Interviewer: The target is preprotein translocase subunit SecD from Candidatus Peregrinibacteria: MRRSLSIAVATMTLLTGCGGSVSTYHLQLDTEDPSRLTLLSLAVMRVVERRLQSVGEEIRGLDISQKEAGPELSFSVETQAASDLLQEDLTAPFALRIMRTAKEKEIPTIEAEGHGGFVETGVQEEHLEWVEASEERDNKGRITLAFTKDGRELMRKVFRENVGKNIGLFVRGRLVAKLQVDTAELKDDVIITGIPSAELARVFADDVNVGLYVTFTPLP

The starting minibinder is: MKEPILKKAEELFEKKVKSGKFSPEYIEKLRKKIEEWKEAIEKISSFQSDLAYSYFLYTNLDLWERLQ

Structure prediction before any mutation:
């Protein structure tokens, strides 16, 4: 039937759109501090850029624009597989844990291959206020962990109880940093030094700050 | 620990090459990235540095493994 063939051709034409599509997300930034809003917007741009590069996509149309409903992130993605993966990755729940070395005969809740067993301290993502990346001498990176008031109280306990032992920072279940506690007294923020580069420190800081403050909601 | 992460990267690379689903340009980018990582790992001089690179590599490998 000619009408059926025409419909099939038109349907095929509509379904055979060119490769590449625009991915669009509503961004909710869980802060009202104008300076943090700016820093988070920049961090989101860097996080998305790095994700695109990691999956082999070109950086095209990457932008955050202000819409009536709030900031909107957009970028081009050539393949559906990369688009689906990035949506899953960007919308995945964030998790961070500060953990202590398991004591002798204590059953660890996680094993970090080559680094031993760790157990919870109760310090989690809600206790972290901000992560600052900065540069040390010789292009080495520095990470400063700033805690909430409640987080600082928990970390003081961690420091008092673990002098001479290691604590581990875990992000999404992976050990990111291991720090030996040299003193029982935590005066301020936790500082991690000797990161191989300032860029790597920024990768970490961006990932954590975006995880703490930004919710991505896909838009059709 | 460094050896296992590089071995996983090489295994995933071979899997992607054999699949035939990826462009030569993408495959070449992956090959170059693995070489860069090998060179960077050889320069690691501290335990903290090793962990930072391991985290970076695992986050990239997770995306590579899930990309089909």
């Amino acid at each position: 039937m000619r009408r059926s063939l025409s419909i099939a051709v038109a349907t095929m034409t509509l379904l055979t759109g060119c490769g590449g599509s625009v991915s669009t997300y509503h961004l909710q930034l869980d802060t009202e501090d104008p300076s943090r809003l700016t820093l988070l917007s920049l961090a989101v741009m860097r996080v998305v850029e790095r994700r695109l590069q990691s999956v082999g996509e070109e950086i095209r149309g990457l932008d955050i624009s202000q819409k009536e409903a709030g900031p909107e992130l957009s970028f081009s993605v050539e393949t559906q597989a990369a688009s689906d993966l990035l949506q899953e990755d960007l919308t995945a729940p964030f998790a961070l844990r500060i953990m202590r070395t398991a004591k002798e005969k204590e059953i660890p809740t996680i094993e970090a291959e080559g680094h031993g067993g760790f157990v919870e301290t109760g310090v989690q993502e809600e206790h972290l206020e901000w992560v600052e990346a900065s540069e040390e001498r010789d292009n080495k990176g520095r990470i400063t962990l700033a805690f909430t008031k409640d987080g600082r109280e928990l970390m003081r306990k961690v420091f008092r109880e673990n002098v001479g032992k290691n604590i581990g920072l875990f992000v999404r279940g992976r050990l990111v940093a291991k720090l030996q506690v040299d003193t029982a007294e935590l005066k301020d923020d936790v500082i991690i030094t000797g990161i191989p580069s300032a860029e790597l420190a920024r990768v970490f800081a961006d990932d954590v700050n975006v995880g703490l403050y930004v919710t991505f909601t896909p838009l059709p | 620990m460094k050896e296992p992460i590089l071995k996983k990267a090489e295994e995933l690379f071979e899997k992607k090459v054999k699949s035939g689903k990826f462009s030569p340009e993408y495959i070449e980018k992956l090959r170059k990235k693995i070489e860069e990582w090998k060179e960077a790992i050889e320069k690691i001089s501290s335990f903290q540095s090793d962990l930072a690179y391991s985290y970076f590599l695992y986050t990239n490998l997770d995306l590579w493994e899930r990309l089909q």

Where do they meet?

Designer: The binder's third helix runs from target strand residues Arg174 to Lys178, past Pro196 and Leu200, to the target helices bearing Ser54 and Leu85. All structures and outcomes here are computed, with no experiment behind them. Each round makes swaps in the template, the best binder so far.

Interviewer: What does Phe47→Glu/Tyr58→Asn/Leu63→Ile/Leu67→Tyr do?

Designer: Beforehand, Phe47 touches target His115 and Lys178, Tyr58 target Arg174, Leu63 target Leu85 and Asp89, and Leu67 a target patch of Val55, Ala81, Ala82 and Leu85. Predicted affinity increases, making this the template. Glu47 forms a salt bridge with target Lys178 and a hydrogen bond with His115, while Tyr67 keeps the patch and bonds to target Thr79. Asn58 stays against target Arg174, and Ile63 moves to target Ser54. The new polar contacts may help, but no swap is isolated.

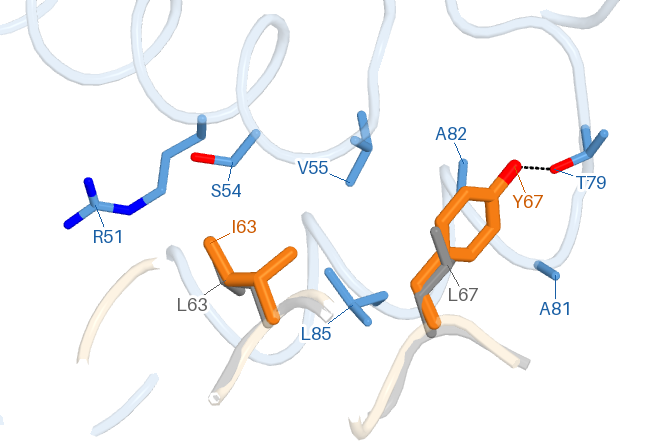
Leu67→Tyr/Leu63→Ile near target Ser54, Thr79 and Leu85, with old side chains gray, new ones orange and target residues blue. Throughout, dashed lines are the polar contacts of just the one model drawn; a bond that most other predictions lack is treated as absent in the text.

Interviewer: And Ser49→Thr?

Designer: Ser49, early in helix three, hydrogen-bonds to the target's Gly194 backbone and touches Pro196. Predicted binding is greatly reduced. Threonine keeps both contacts, so they don't explain it; perhaps its branched side chain fits poorly here.

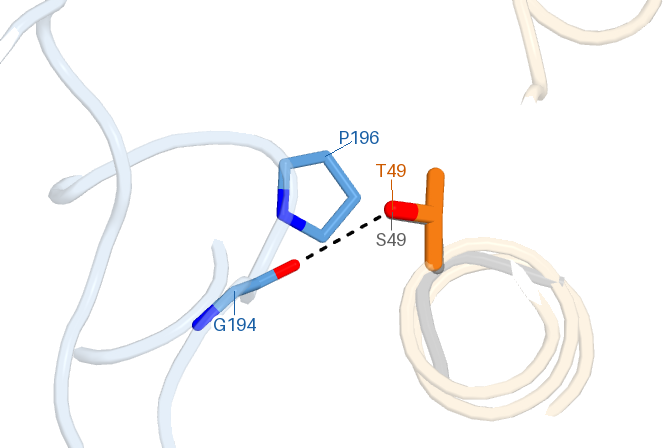
Ser49→Thr beside target Gly194 and Pro196.

Interviewer: What about Trp64→Tyr/Tyr67→Phe, near the C-terminus?

Designer: Trp64 bonds to the target's Ser54 backbone, and Tyr67 to target Thr79. Predicted affinity decreases. Both hydrogen bonds vanish: Tyr64 only grazes the target, though Phe67 still covers the hydrophobic patch. Either swap could be responsible.

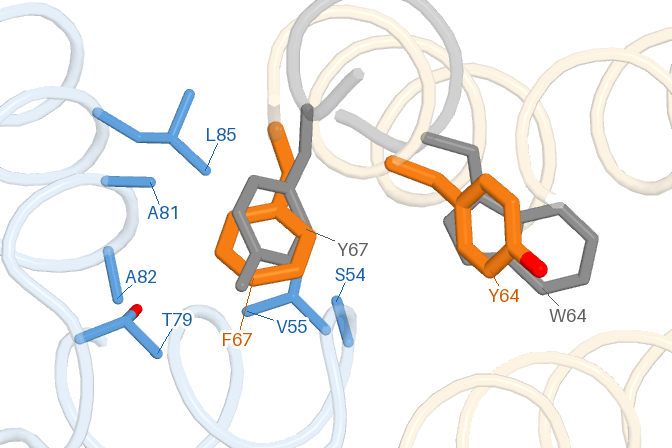
Trp64→Tyr/Tyr67→Phe with target Ser54, Val55, Thr79 and Leu85.

Interviewer: How does Gln48→Tyr fare?

Designer: Gln48 lies against target Ala177, Ile192 and Ile195 and bonds to the Lys178 backbone. Predicted affinity decreases sharply, and the binder has no reliable placement. A bulky ring probably cannot mimic the slender amide reaching that strand.

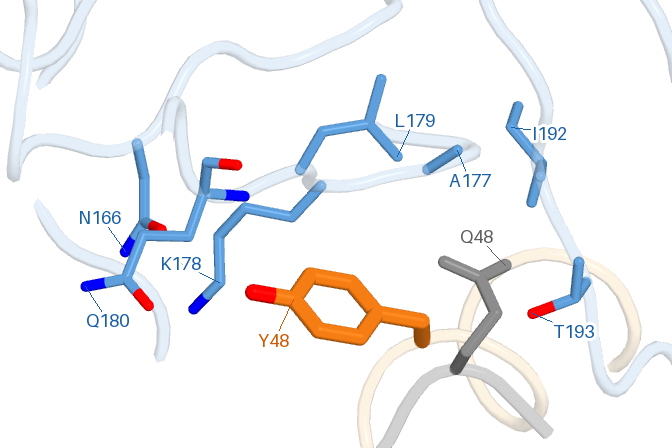
Gln48→Tyr among target Ala177, Lys178 and Ile192.

Interviewer: What happens with Lys33→Ile/Glu47→Lys?

Designer: Lys33, in helix two, bonds to the target's Gln53 backbone, and Glu47 pairs with target Lys178 and His115. Predicted binding is reduced. The binder shifts, with Ile33 meeting target Leu200 and Lys47 brushing target Thr193. Reversing the charge beside a target lysine is a plausible cause, though the swaps aren't separated.

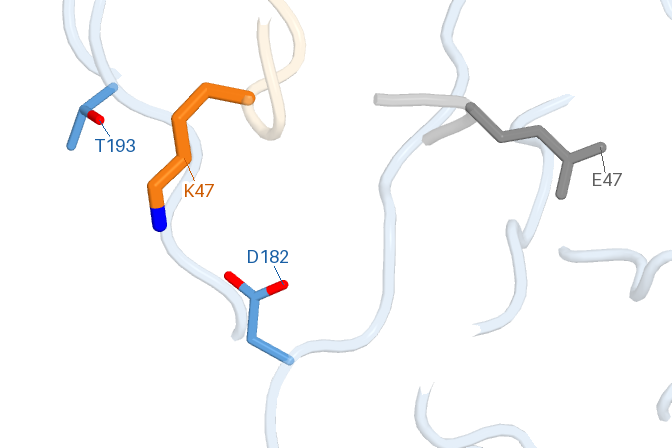
Glu47→Lys near target Asp182 and Thr193, with the old binder laid onto the new pose.

Interviewer: And Asn60→Tyr/Asp62→His?

Designer: From helix three, Asn60 hydrogen-bonds to target Ser54 and Asp62 forms a salt bridge with target Arg174. There is a large decrease in predicted affinity, and the complex becomes uncertain. Added bulk or lost charge could each be to blame.

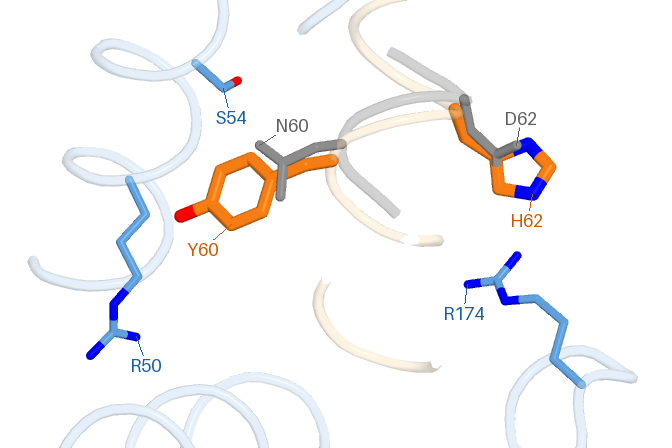
Asn60→Tyr/Asp62→His with target Arg50, Ser54 and Arg174.

Interviewer: What comes of Arg66→Lys?

Designer: Arg66 rests on target Leu85 and pairs with Glu88 and Asp89 there. Predicted binding is essentially unchanged, and the template keeps arginine. Lysine retains target Leu85 and Glu88, suggesting either long, positive side chain serves.

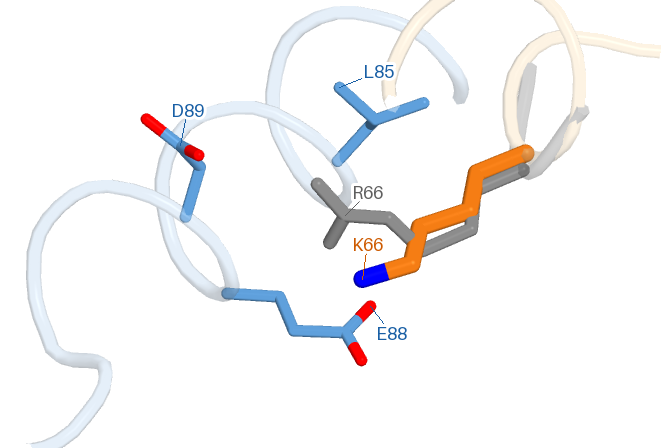
Arg66→Lys beside target Leu85, Glu88 and Asp89.

Interviewer: How about Pro4→Lys/Phe56→Tyr?

Designer: Pro4, in helix one, has no lasting target contact, while Phe56 leans on target Leu200. Predicted binding is improved, and both swaps enter the template. Lys4 forms a salt bridge with target Glu113, and Tyr56 stays on target Leu200. The gain might come from that bridge, the proline's removal or the added hydroxyl.

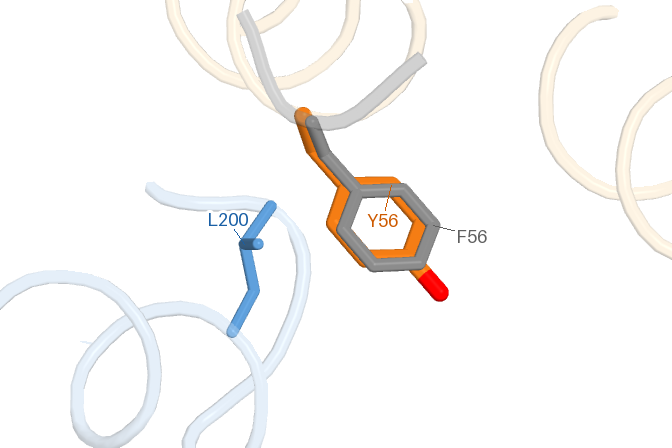
Phe56→Tyr beside target Leu200.

Interviewer: What does Trp64→Ala do?

Designer: Trp64 donates its hydrogen bond to the target's Ser54 backbone. Predicted affinity decreases steeply, leaving no dependable binding arrangement. Alanine has neither the indole's donor nor its bulk, and either might matter.

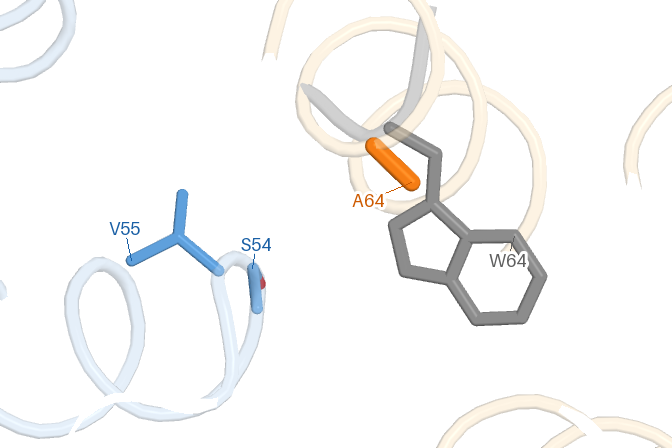
Trp64→Ala near target Ser54 and Val55.

Interviewer: And Tyr55→Lys/Arg66→Lys?

Designer: Tyr55, midway along helix three, sits against target Val171, Arg174 and Val176, and Arg66 pairs with target Glu88 and Asp89. Predicted binding is severely reduced, with no trustworthy pose. Since Arg66→Lys alone is tolerated on an earlier template, suspicion falls on Lys55, which would put positive charge among valines and beside an arginine.

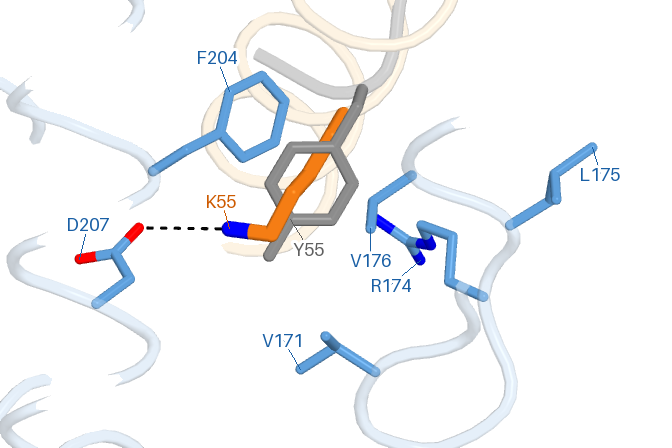
Tyr55→Lys among target Val171, Arg174, Val176 and Phe204.

Interviewer: What about Ser49→Ala?

Designer: Ser49 still bonds to target Gly194 and touches Pro196. Predicted affinity increases, so alanine joins the template. It gives up the hydrogen bond but keeps target Pro196, while binder Tyr55 gains target Phe204 and a bond to Asp207. That bond also appears with Thr49, so it is hardly the whole explanation. More likely, this spot prefers a small, helix-friendly residue.

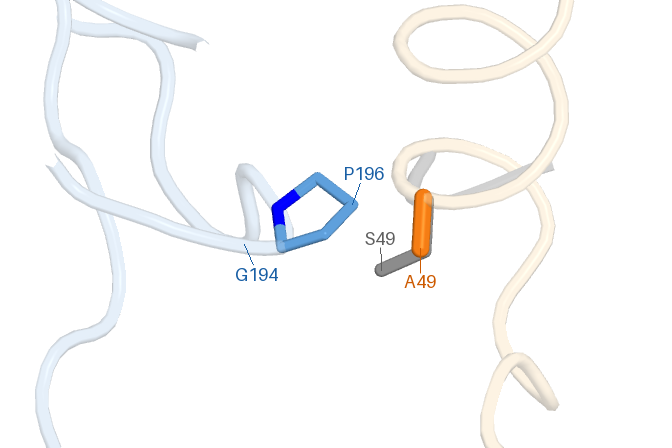
Ser49→Ala beside target Gly194 and Pro196.

Interviewer: How does Trp64→Ala fare on this template?

Designer: Here Trp64 only skims target Ser54. Predicted binding is again greatly reduced. Ala64 skims it too, so direct contacts explain little. Binder Lys8 now lies near target Arg174, a possible repulsion, and the tryptophan may help hold the binder's shape.

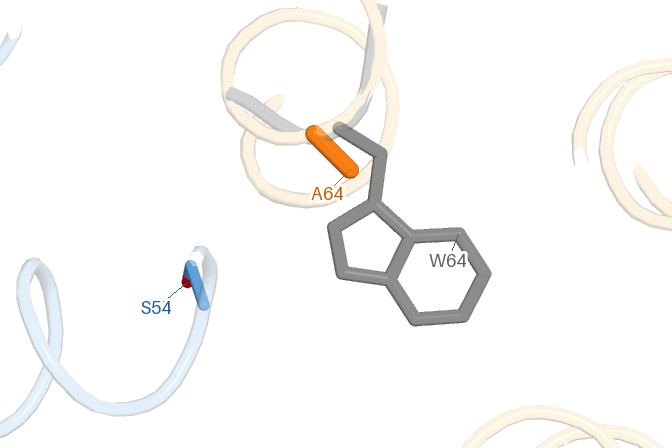
Trp64→Ala near target Ser54.

Interviewer: And Tyr53→Ile/Trp64→Ala?

Designer: Tyr53 lightly contacts target Pro196 and Leu200, as Trp64 does target Ser54. A large decrease in predicted affinity follows. Ile53 settles against target Pro196, and Ala64 grazes target Val55. Losing tryptophan is probably enough to account for it, and isoleucine brings no rescue.

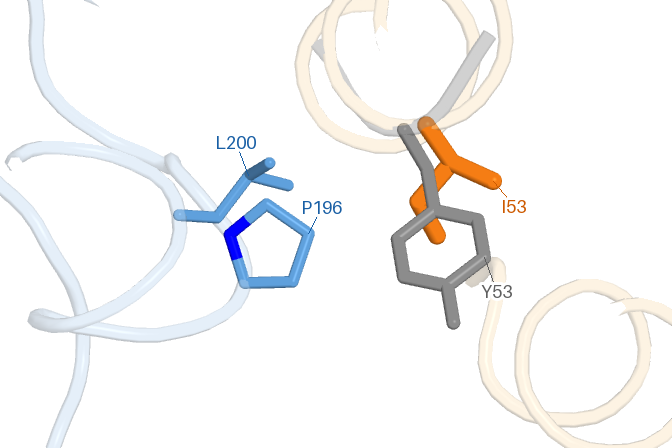
Tyr53→Ile with target Pro196 and Leu200.

Interviewer: What happens with Ser45→Asp?

Designer: Ser45, in the loop before helix three, has no regular target partner. Predicted affinity holds about level, and the template stays. Aspartate finds no partner either, which is probably why.

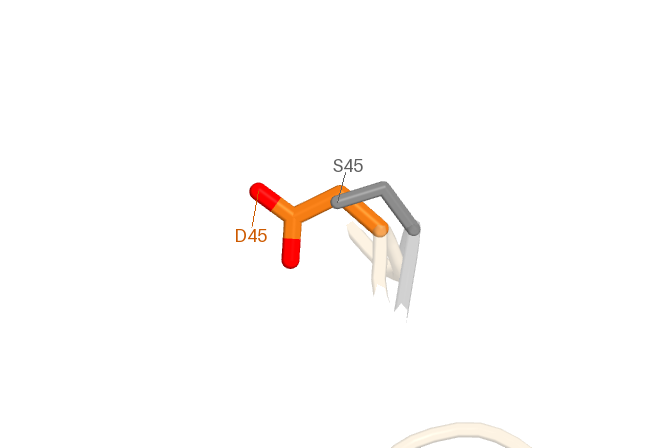
Ser45→Asp, with no target residue close enough to draw.

Interviewer: How about Leu51→Phe/Tyr53→Lys?

Designer: Leu51 nestles against target His115, Leu175 and Ala177, while Tyr53 brushes target Pro196 and Leu200. Predicted binding is reduced drastically, and no convincing complex emerges. Phenylalanine may overfill the leucine's space, but the lysine could also contribute.

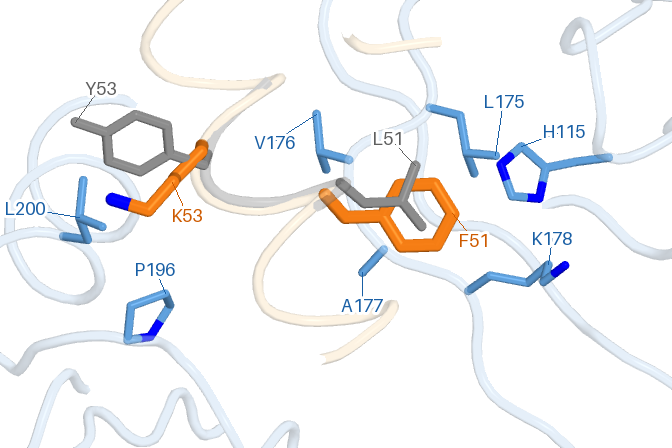
Leu51→Phe/Tyr53→Lys with target His115, Leu175, Ala177 and Pro196.

Interviewer: And Glu36→Lys?

Designer: Glu36, in helix two, makes no persistent target contact. Predicted binding is about unchanged, so the swap isn't kept. Lysine makes none either, suggesting charge matters little here.

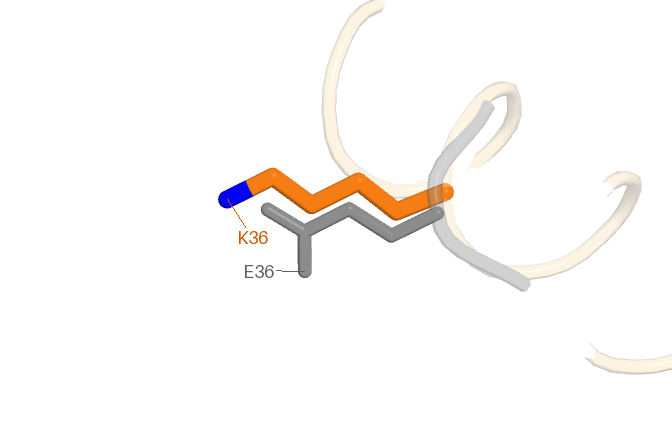
Glu36→Lys, with no target residue close enough to draw.

Interviewer: Which design comes out best?

Designer: The one carrying Pro4→Lys/Phe47→Glu/Ser49→Ala/Phe56→Tyr/Tyr58→Asn/Leu63→Ile/Leu67→Tyr. Its interface is confidently modelled, and predicted binding is greatly improved over the start.

Its sequence is: MKEKILKKAEELFEKKVKSGKFSPEYIEKLRKKIEEWKEAIEKISSEQADLAYSYYLNTNLDIWERYQ

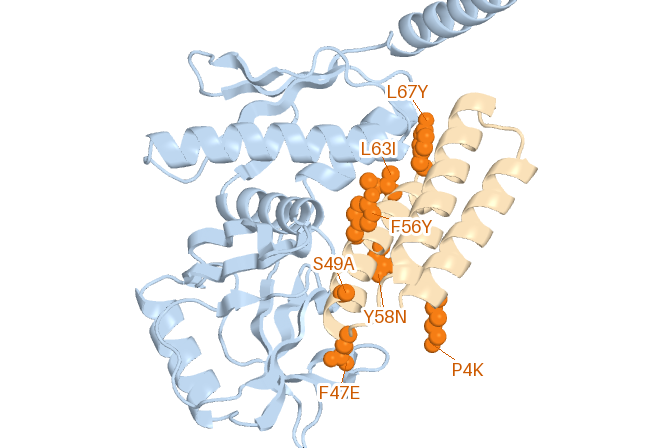
The final complex, with the target pale blue, the binder pale orange and side chains that differ from the start as orange spheres.

Interviewer: So what does this target want from a binder?

Designer: The predictions favor an interface carried by helix three. At its core, Gln48 bonds to the target's strand backbone, Leu51 fits against target Leu175 and Ala177, and a small Ala49 meets target Pro196. Aromatic side chains cover the hydrophobic surfaces: Tyr55 on target Val171, Val176 and Phe204, Tyr56 on target Leu200, and Tyr67 on the patch around target Val55 and Leu85.

Around these, they favor complementary polar groups: Glu47 for target Lys178, Asp62 for target Arg174, Asn60 for target Ser54, and arginine or lysine at binder position 66 for the target's Glu88 and Asp89 region. Much of that evidence comes from combined swaps, so individual contributions are less certain.

Within the binder, they favor keeping Trp64 despite its sparse contacts, and avoiding threonine at 49 and tyrosine at 48. More tentatively, they argue against phenylalanine at 51 and positive charge at 47 or 55.